The target is a transposase MuDR N-terminal domain-containing protein, possibly just one domain of it.

Target sequence: MSSKLIFDFYYGEGNVRCGQNGVDLSEFKCMARGIARAAERSFEAVCNWLIRGFRIDPQTHGLTINAMVSREPIGYFWELMPIDCTDIWRRYVEMACERCWPLAILVHVYEKGNT

Starting antibody Fv, numbered sequentially along each chain: VH: QVQLQHSGGGLEQPGGSLRISCAASGFTFSSYLASWVRQAPGKGLQWVSTISTTDGTSHYADSVRGRFTVSRDTSKNMVYLQMNSLRVEDTALYYCVKIYSQEFFWGQGTLVTVSS VL: DIQMTQSPATLSVSPGETVTLSCRASQSVGNILAWYRHKAGQAPMILVSGASDLHSGAPARFSGSGYGTEFTLTITSLQSEDFAVYYCLQFLYGRWTFGQGTKVEVK

Predicted starting complex, target first:
Amino acid sequence: MSSKLIFDFYYGEGNVRCGQNGVDLSEFKCMARGIARAAERSFEAVCNWLIRGFRIDPQTHGLTINAMVSREPIGYFWELMPIDCTDIWRRYVEMACERCWPLAILVHVYEKGNT
Amino acid sequence: QVQLQHSGGGLEQPGGSLRISCAASGFTFSSYLASWVRQAPGKGLQWVSTISTTDGTSHYADSVRGRFTVSRDTSKNMVYLQMNSLRVEDTALYYCVKIYSQEFFWGQGTLVTVSS
Amino acid sequence: DIQMTQSPATLSVSPGETVTLSCRASQSVGNILAWYRHKAGQAPMILVSGASDLHSGAPARFSGSGYGTEFTLTITSLQSEDFAVYYCLQFLYGRWTFGQGTKVEVK
């Protein structure tokens, strides 16, 4: 069994659109990347991995991630769910695997100290 | 290596019933998505039904809704398709597909023939 | 429901050639599209998911592209095992819709 899951990370400039089937991320740039043993990783580890991949200076910038999820196990309508801790990250990965969801994550980079 | 084993199938008359099932060896996930997909003679693949083994939520293709019921037995890691009110057009090779993550595990299929 | 239309229906080619198969969805499926290869008597084999993400068991000669409604699968340097039927499918919402298939056969 392969332990690497391929995620589509959406980033950059764009608007989250709401269409017939909920969230539409087509305005964003997309980067496909594998995360080995994704369900075993802590949220901090995932964030650090993204910080390195997006070349973010953690002294001046942070990031947030939102995953594309559906309220129904066999989803018709997609929403964004914030991922902000290890328990939520691991539940998301497991749920998406069980339900054959796209592994789509919106990455938002922000300046620290703003507001 | 994951191996899916089908059972059931065979010959039935229009209006009759059959139950087919799907088990796996080497498949270690207890919660997953399972689909039935069929191929009629000379035709392409056609989706039949899907069930989440986590909570039993299921969906059906229009052509089988009301006649077929997909179910699971989580203690035995089994998925079933109960086929009632069979029609000649239900004749096909039926595949079970177990899905976890981006991994799809197909069986070899079991033949269902409906003829008078 | 979403309709998937593949073209061409049949493609007659020789080993070593590069081929491109097309798939069109009746409404946007984003990137939630997969390509399968199916040979008679064998389980279907996933090649590409996420429209362009090569599956870990799939040969490197396969590549996919597209977003929304228009998708392609390219096979470079076609091998003998590649003579088979190829399907695109969307699996948005857990409700699979298959294209009708493209048969790739030896010339």

All structures and effects on binding described here are computed, not measured.

Problem: What happens if heavy-chain Thr57 and Ser58 both change to Arg, along with light-chain Ile32 to Val and Gly94 to Lys?

Solution: Predicted affinity is lower. Neither the starting design nor this variant can be placed reliably on the target, so contacts cannot explain the drop. The starting design remains the baseline, the best design so far.

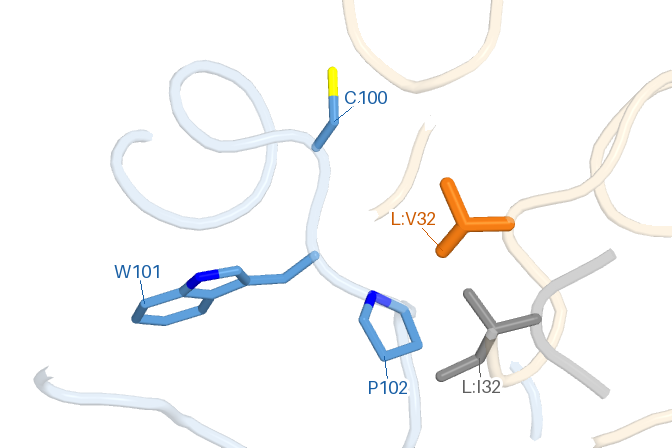
Light-chain Ile32 to Val near target Cys100, Trp101 and Pro102, with the old side chain gray, the new one orange and target residues blue. Throughout, dashed lines are the polar contacts of just the one model drawn; a bond that most other predictions lack is treated as absent in the text.

Problem: How does a variant with heavy-chain Ser31 to Ile and light-chain Ser56 to Lys, Phe91 to Ile and Arg95 to Leu fare?

Solution: These changes are expected to hurt and are dropped. The binding position is still uncertain, and none can be blamed individually.

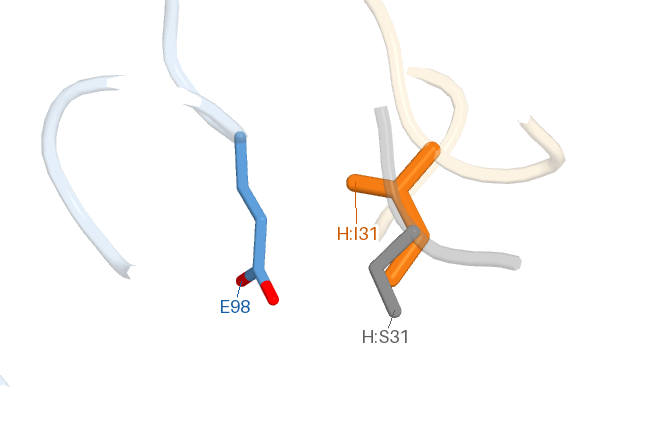
Heavy-chain Ser31 to Ile, with target Glu98.

Problem: What does heavy-chain Tyr100 to Pro do in CDR-H3?

Solution: It is predicted to weaken binding, so Tyr stays. Proline removes an aromatic ring and constrains the backbone, but without a dependable pose we cannot tell whether either matters.

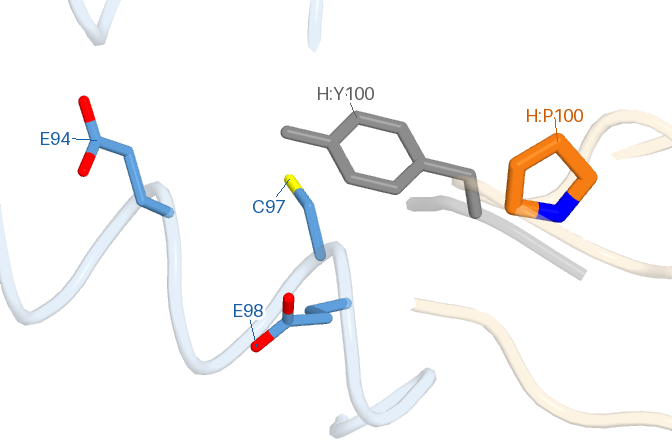
Heavy-chain Tyr100 to Pro, with target Glu94, Cys97 and Glu98.

Problem: And light-chain Tyr93 to Gly, in CDR-L3?

Solution: This is predicted to improve binding and becomes the baseline. A well-defined complex now appears, with a backbone-to-backbone hydrogen bond between light-chain Gly93 and target Gly75. Having no side chain, glycine probably lets the two loops approach closely.

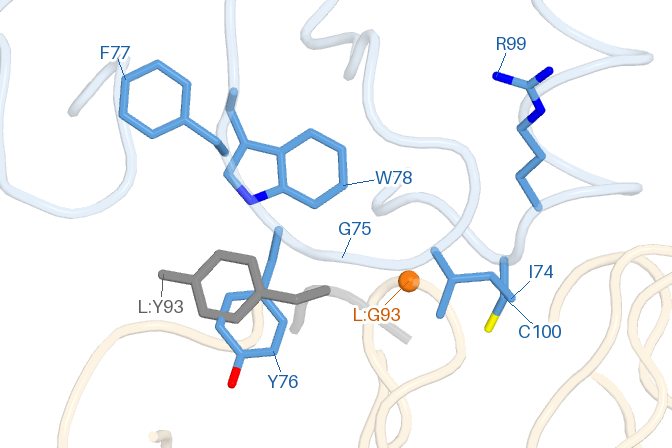
Light-chain Tyr93 to Gly, with target residues including Gly75, Tyr76 and Cys100.

Problem: What comes of heavy-chain Ser58 to Thr in CDR-H2?

Solution: Predicted affinity is lower, and we keep Ser. It only grazes target Ile74, yet with Thr the pose becomes uncertain. So faint a contact does not explain the result.

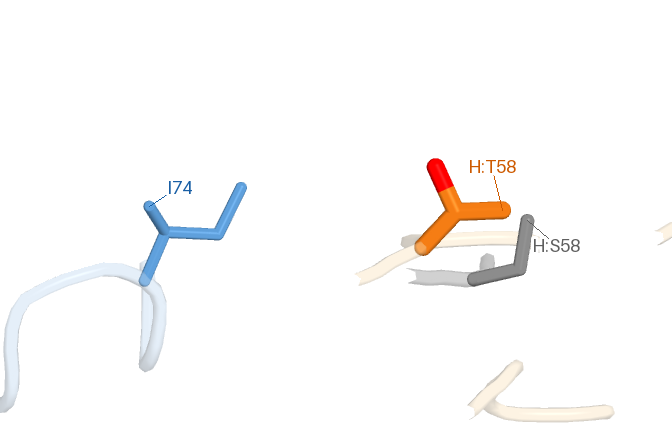
Heavy-chain Ser58 to Thr, with target Ile74.

Problem: In the same loop, what about heavy-chain Thr50 to Gly?

Solution: The change is expected to hurt greatly and is discarded. Thr50 rests against target Ile74, and the variant has no reliable placement. Glycine plausibly removes a surface that this exposed hydrophobic residue needs, and may also loosen the antibody's own structure.

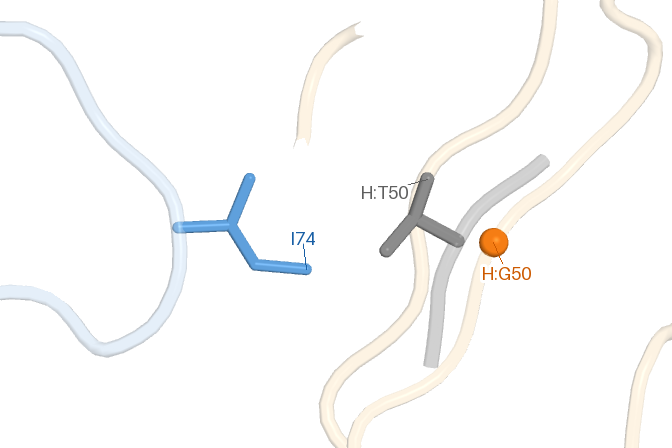
Heavy-chain Thr50 to Gly, with target Ile74.

Problem: Suppose we combine heavy-chain Tyr100 to Met and Glu103 to Leu with light-chain Asp53 to Tyr and Gly94 to Ile. What follows?

Solution: Predicted affinity is far lower, and the baseline stands. Heavy-chain Tyr100 lies against target Cys97 and Glu98, while the other three original residues have little or no steady contact. The variant's pose is unresolved. Losing the ring is a reasonable suspect, though it is not isolated here.

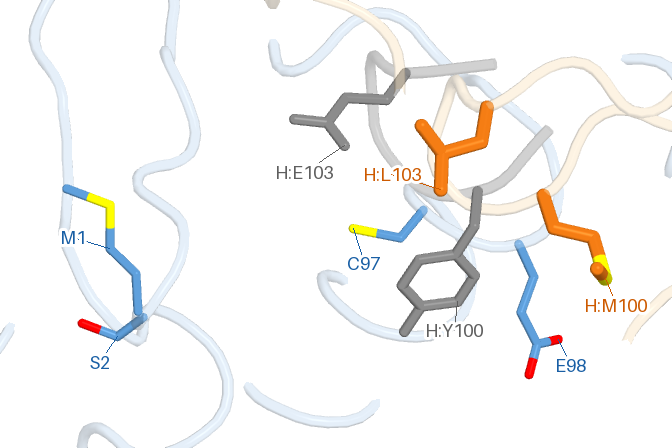
Heavy-chain Tyr100 to Met and Glu103 to Leu, with target Met1, Ser2, Cys97 and Glu98.

Problem: What is the effect of light-chain Ile32 to Phe in CDR-L1?

Solution: It is predicted to strengthen binding greatly and is carried forward. Ile contacts target Trp101 and Pro102; Phe reaches Cys100 as well. A broad, flat ring likely covers this nonpolar loop more fully. Nearby, light-chain Phe91 loses target Cys100, and light-chain Arg95 shifts from target Tyr76 to Gly75.

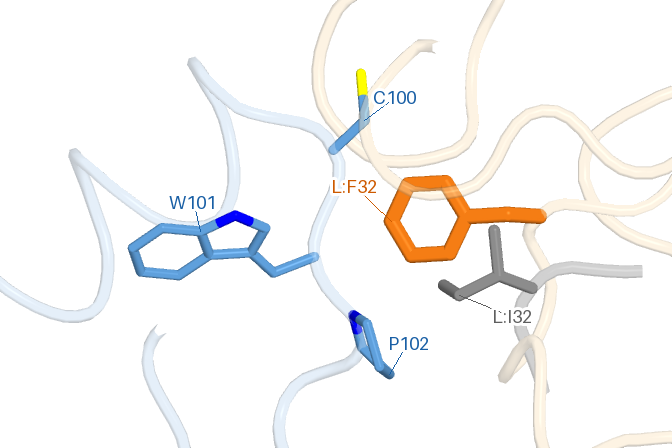
Light-chain Ile32 to Phe, with target Cys100, Trp101 and Pro102.

Problem: What if heavy-chain Ser31 to Phe and Ile99 to Thr accompany light-chain Phe32 to Leu and Arg95 to Gly?

Solution: Together they are predicted to impair binding severely, so none is kept. All four original residues touch the target: heavy-chain Ser31 at Glu98, heavy-chain Ile99 at Cys100, light-chain Phe32 from Cys100 to Pro102, and light-chain Arg95 at Gly75. The variant cannot be positioned with confidence. Removing the ring at light-chain 32 may contribute, but any of the changes could.

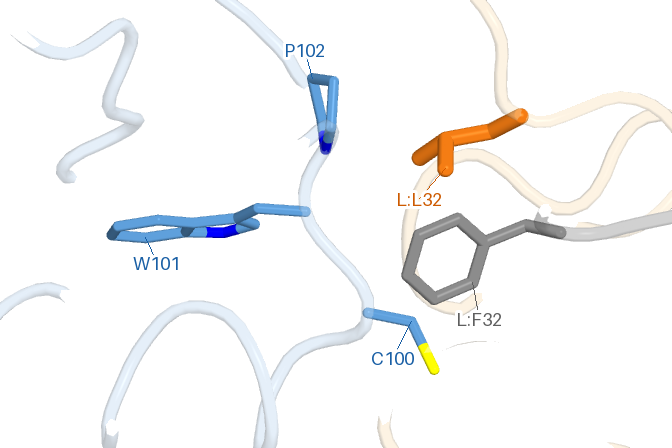
Light-chain Phe32 to Leu, with target Cys100, Trp101 and Pro102.

Problem: How do heavy-chain Ser31 to Thr and light-chain Gly30 to Tyr fare together?

Solution: Predicted affinity is far higher, giving a new baseline. Heavy-chain Thr31 meets target Glu98 just as Ser did. Light-chain Gly30 only brushes target Pro102, whereas Tyr lies against both Pro102 and Met68, nonpolar partners that suit a ring.

Light-chain Leu92 also moves from target Pro102 to Trp78, light-chain Arg95 regains target Tyr76, and light-chain Tyr67 loses its packing against target Asp8. The contacts point to Tyr30, although this pair alone cannot assign credit.

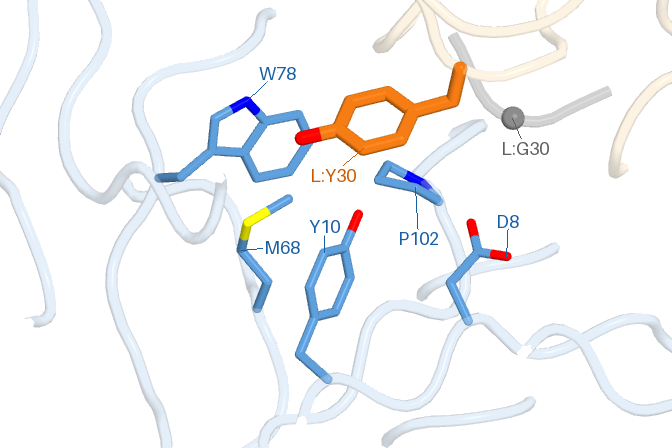
Light-chain Gly30 to Tyr, with target residues including Met68, Trp78 and Pro102.

Problem: What happens with light-chain Tyr30 to Ser alone?

Solution: It is expected to hurt, and Tyr stays. Ser keeps target Pro102 but loses Met68. Light-chain Tyr67 picks up target Ile6 and Asp8, and light-chain Leu92 regains target Pro102, evidently without making up the loss. This supports a contribution from the tyrosine itself.

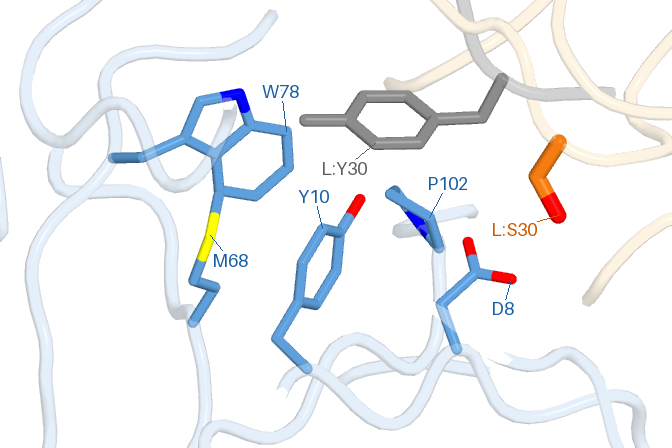
Light-chain Tyr30 to Ser, with target residues including Met68 and Pro102.

Problem: And light-chain Tyr30 to Gln?

Solution: This is predicted to weaken binding sharply and is set aside. Gln hydrogen-bonds to target Asp8 and the backbone of target Leu103 and touches Pro102, while light-chain Tyr67 gains packing. However, the contact with target Met68 disappears. So do the contacts of light-chain Phe32 with target Pro102 and light-chain Ile2 with target Tyr76, and the hydrogen bond from light-chain Gln27 to target Asn21.

The new polar bonds seem to come with a shifted, poorer fit. Of Gly, Ser, Gln and Tyr, only the ring reaches Met68.

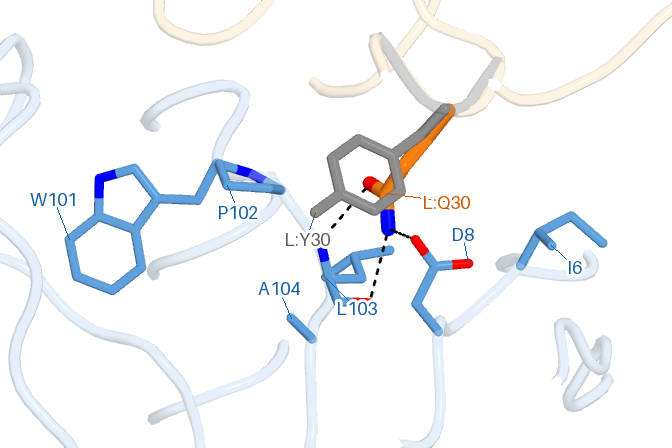
Light-chain Tyr30 to Gln, with the old binder laid onto the new pose beside target residues including Asp8, Pro102 and Leu103.

Problem: What results from heavy-chain Thr54 to Ser and Ile99 to Val, plus light-chain Phe91 to Tyr and Arg95 to Ile?

Solution: The combination is expected to help and becomes the baseline. Heavy-chain 99 and light-chain 91 both touch target Cys100 before and after, and heavy-chain 54 trades a glancing contact with target Glu98 for one with Arg99. Light-chain Ile95 gives up the salt bridge Arg made with target Glu72 but keeps its packing on Ile74, Gly75 and Tyr76. Heavy-chain Leu33 gains target Ile74.

A compact hydrophobic side chain may suit this loop better than a long charged one, but no single change can take the credit.

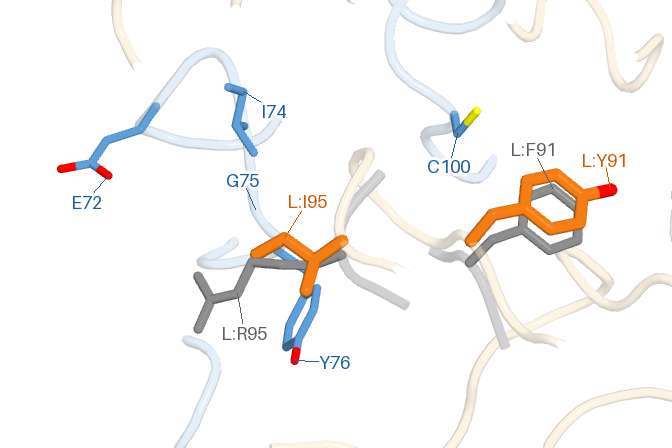
Light-chain Arg95 to Ile and Phe91 to Tyr, with target Glu72, Ile74, Gly75, Tyr76 and Cys100.

Problem: What does light-chain Gly93 to Leu do?

Solution: Predicted affinity is much lower, so Gly remains. In the baseline, its backbone hydrogen-bonds to the backbones of target Gly75 and Cys100. Leu adds packing against target Tyr76 and Trp78 but retains only the Cys100 bond. Light-chain Ile95 also loses target Gly75, and heavy-chain Phe29 loses target Glu94, although heavy-chain Ser54 gains a hydrogen bond to target Arg99.

Both Tyr and Leu fare worse than Gly here, which suggests that bulk obstructs close backbone pairing.

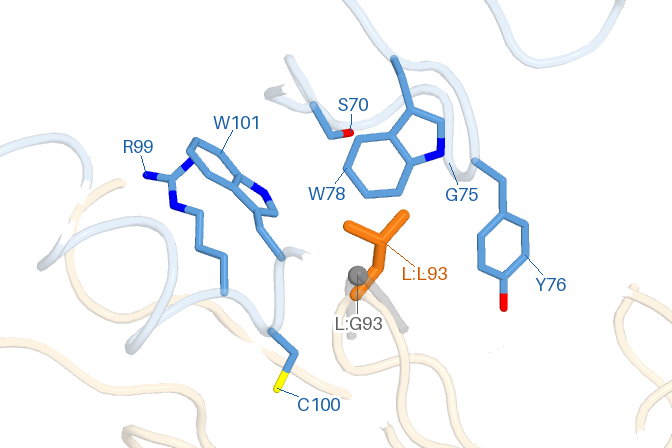
Light-chain Gly93 to Leu, with target residues including Gly75, Tyr76, Trp78 and Cys100.

Problem: How about heavy-chain Ile51 to Ser in CDR-H2?

Solution: Predicted affinity is about the same, and the baseline is retained. Either residue only skims target Ile74, so there is probably little at stake. Elsewhere, heavy-chain Tyr32 gains target Glu98 while heavy-chain Phe29 loses target Glu94.

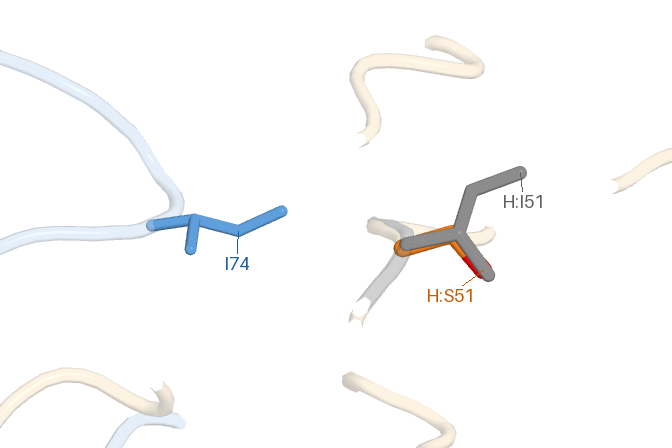
Heavy-chain Ile51 to Ser, with target Ile74.

Problem: What is the outcome of heavy-chain Asp55 to Glu, also in CDR-H2?

Solution: It is expected to make little difference and is not adopted. Asp hardly reaches target Pro73, whereas the longer Glu packs against it and forms a salt bridge with target Arg99. The cost of shedding water and ordering a flexible side chain may cancel that gain.

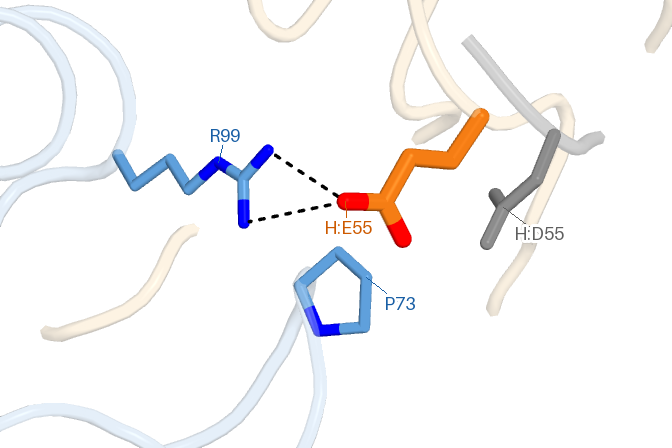
Heavy-chain Asp55 to Glu, with target Pro73 and Arg99.

The best design overall carries heavy-chain Ser31 to Thr, Thr54 to Ser and Ile99 to Val, with light-chain Gly30 to Tyr, Ile32 to Phe, Phe91 to Tyr, Tyr93 to Gly and Arg95 to Ile. Its interface is modelled confidently, and its predicted affinity is far higher than that of the starting design.

Final sequence: VH: QVQLQHSGGGLEQPGGSLRISCAASGFTFSTYLASWVRQAPGKGLQWVSTISTSDGTSHYADSVRGRFTVSRDTSKNMVYLQMNSLRVEDTALYYCVKVYSQEFFWGQGTLVTVSS VL: DIQMTQSPATLSVSPGETVTLSCRASQSVYNFLAWYRHKAGQAPMILVSGASDLHSGAPARFSGSGYGTEFTLTITSLQSEDFAVYYCLQYLGGIWTFGQGTKVEVK

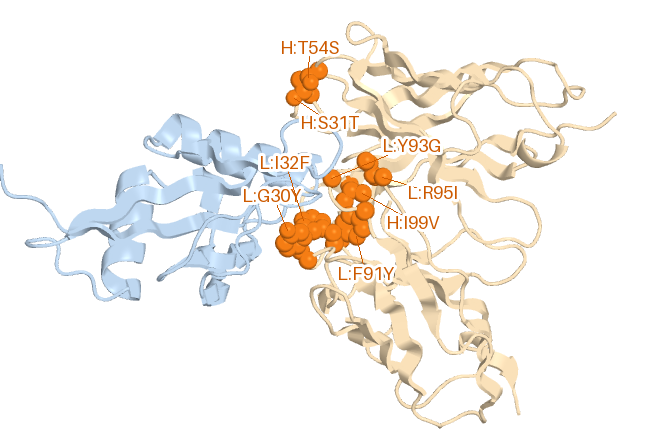
The final complex, with the target pale blue, the binder pale orange and side chains that differ from the start as orange spheres.

What, then, does this target want? The predictions favor close, largely nonpolar cover of two target loops, Pro73 to Tyr76 and Cys100 to Pro102. The clearest preferences lie in the light chain: Gly93 for backbone pairing with target Gly75 and Cys100, an aromatic Phe32 over target Cys100 to Pro102, and Tyr30 spanning target Met68 and Pro102. Light-chain Tyr91, Leu92 and Ile95 extend that cover, though they are not tested individually.

In the heavy chain, the predictions favor keeping Thr50, which surrounds target Ile74 together with Leu33, Ser52 and His59. Heavy-chain Tyr100 also appears worth keeping, as it lies along the target helix at Cys97 and Glu98 and hydrogen-bonds to Glu94.

They disfavor bulk at light-chain 93, polar Ser or Gln in place of the ring at light-chain 30, Gly at heavy-chain 50 and Thr at heavy-chain 58. An added hydrogen bond or salt bridge does not guarantee higher predicted affinity, especially when existing packing is lost.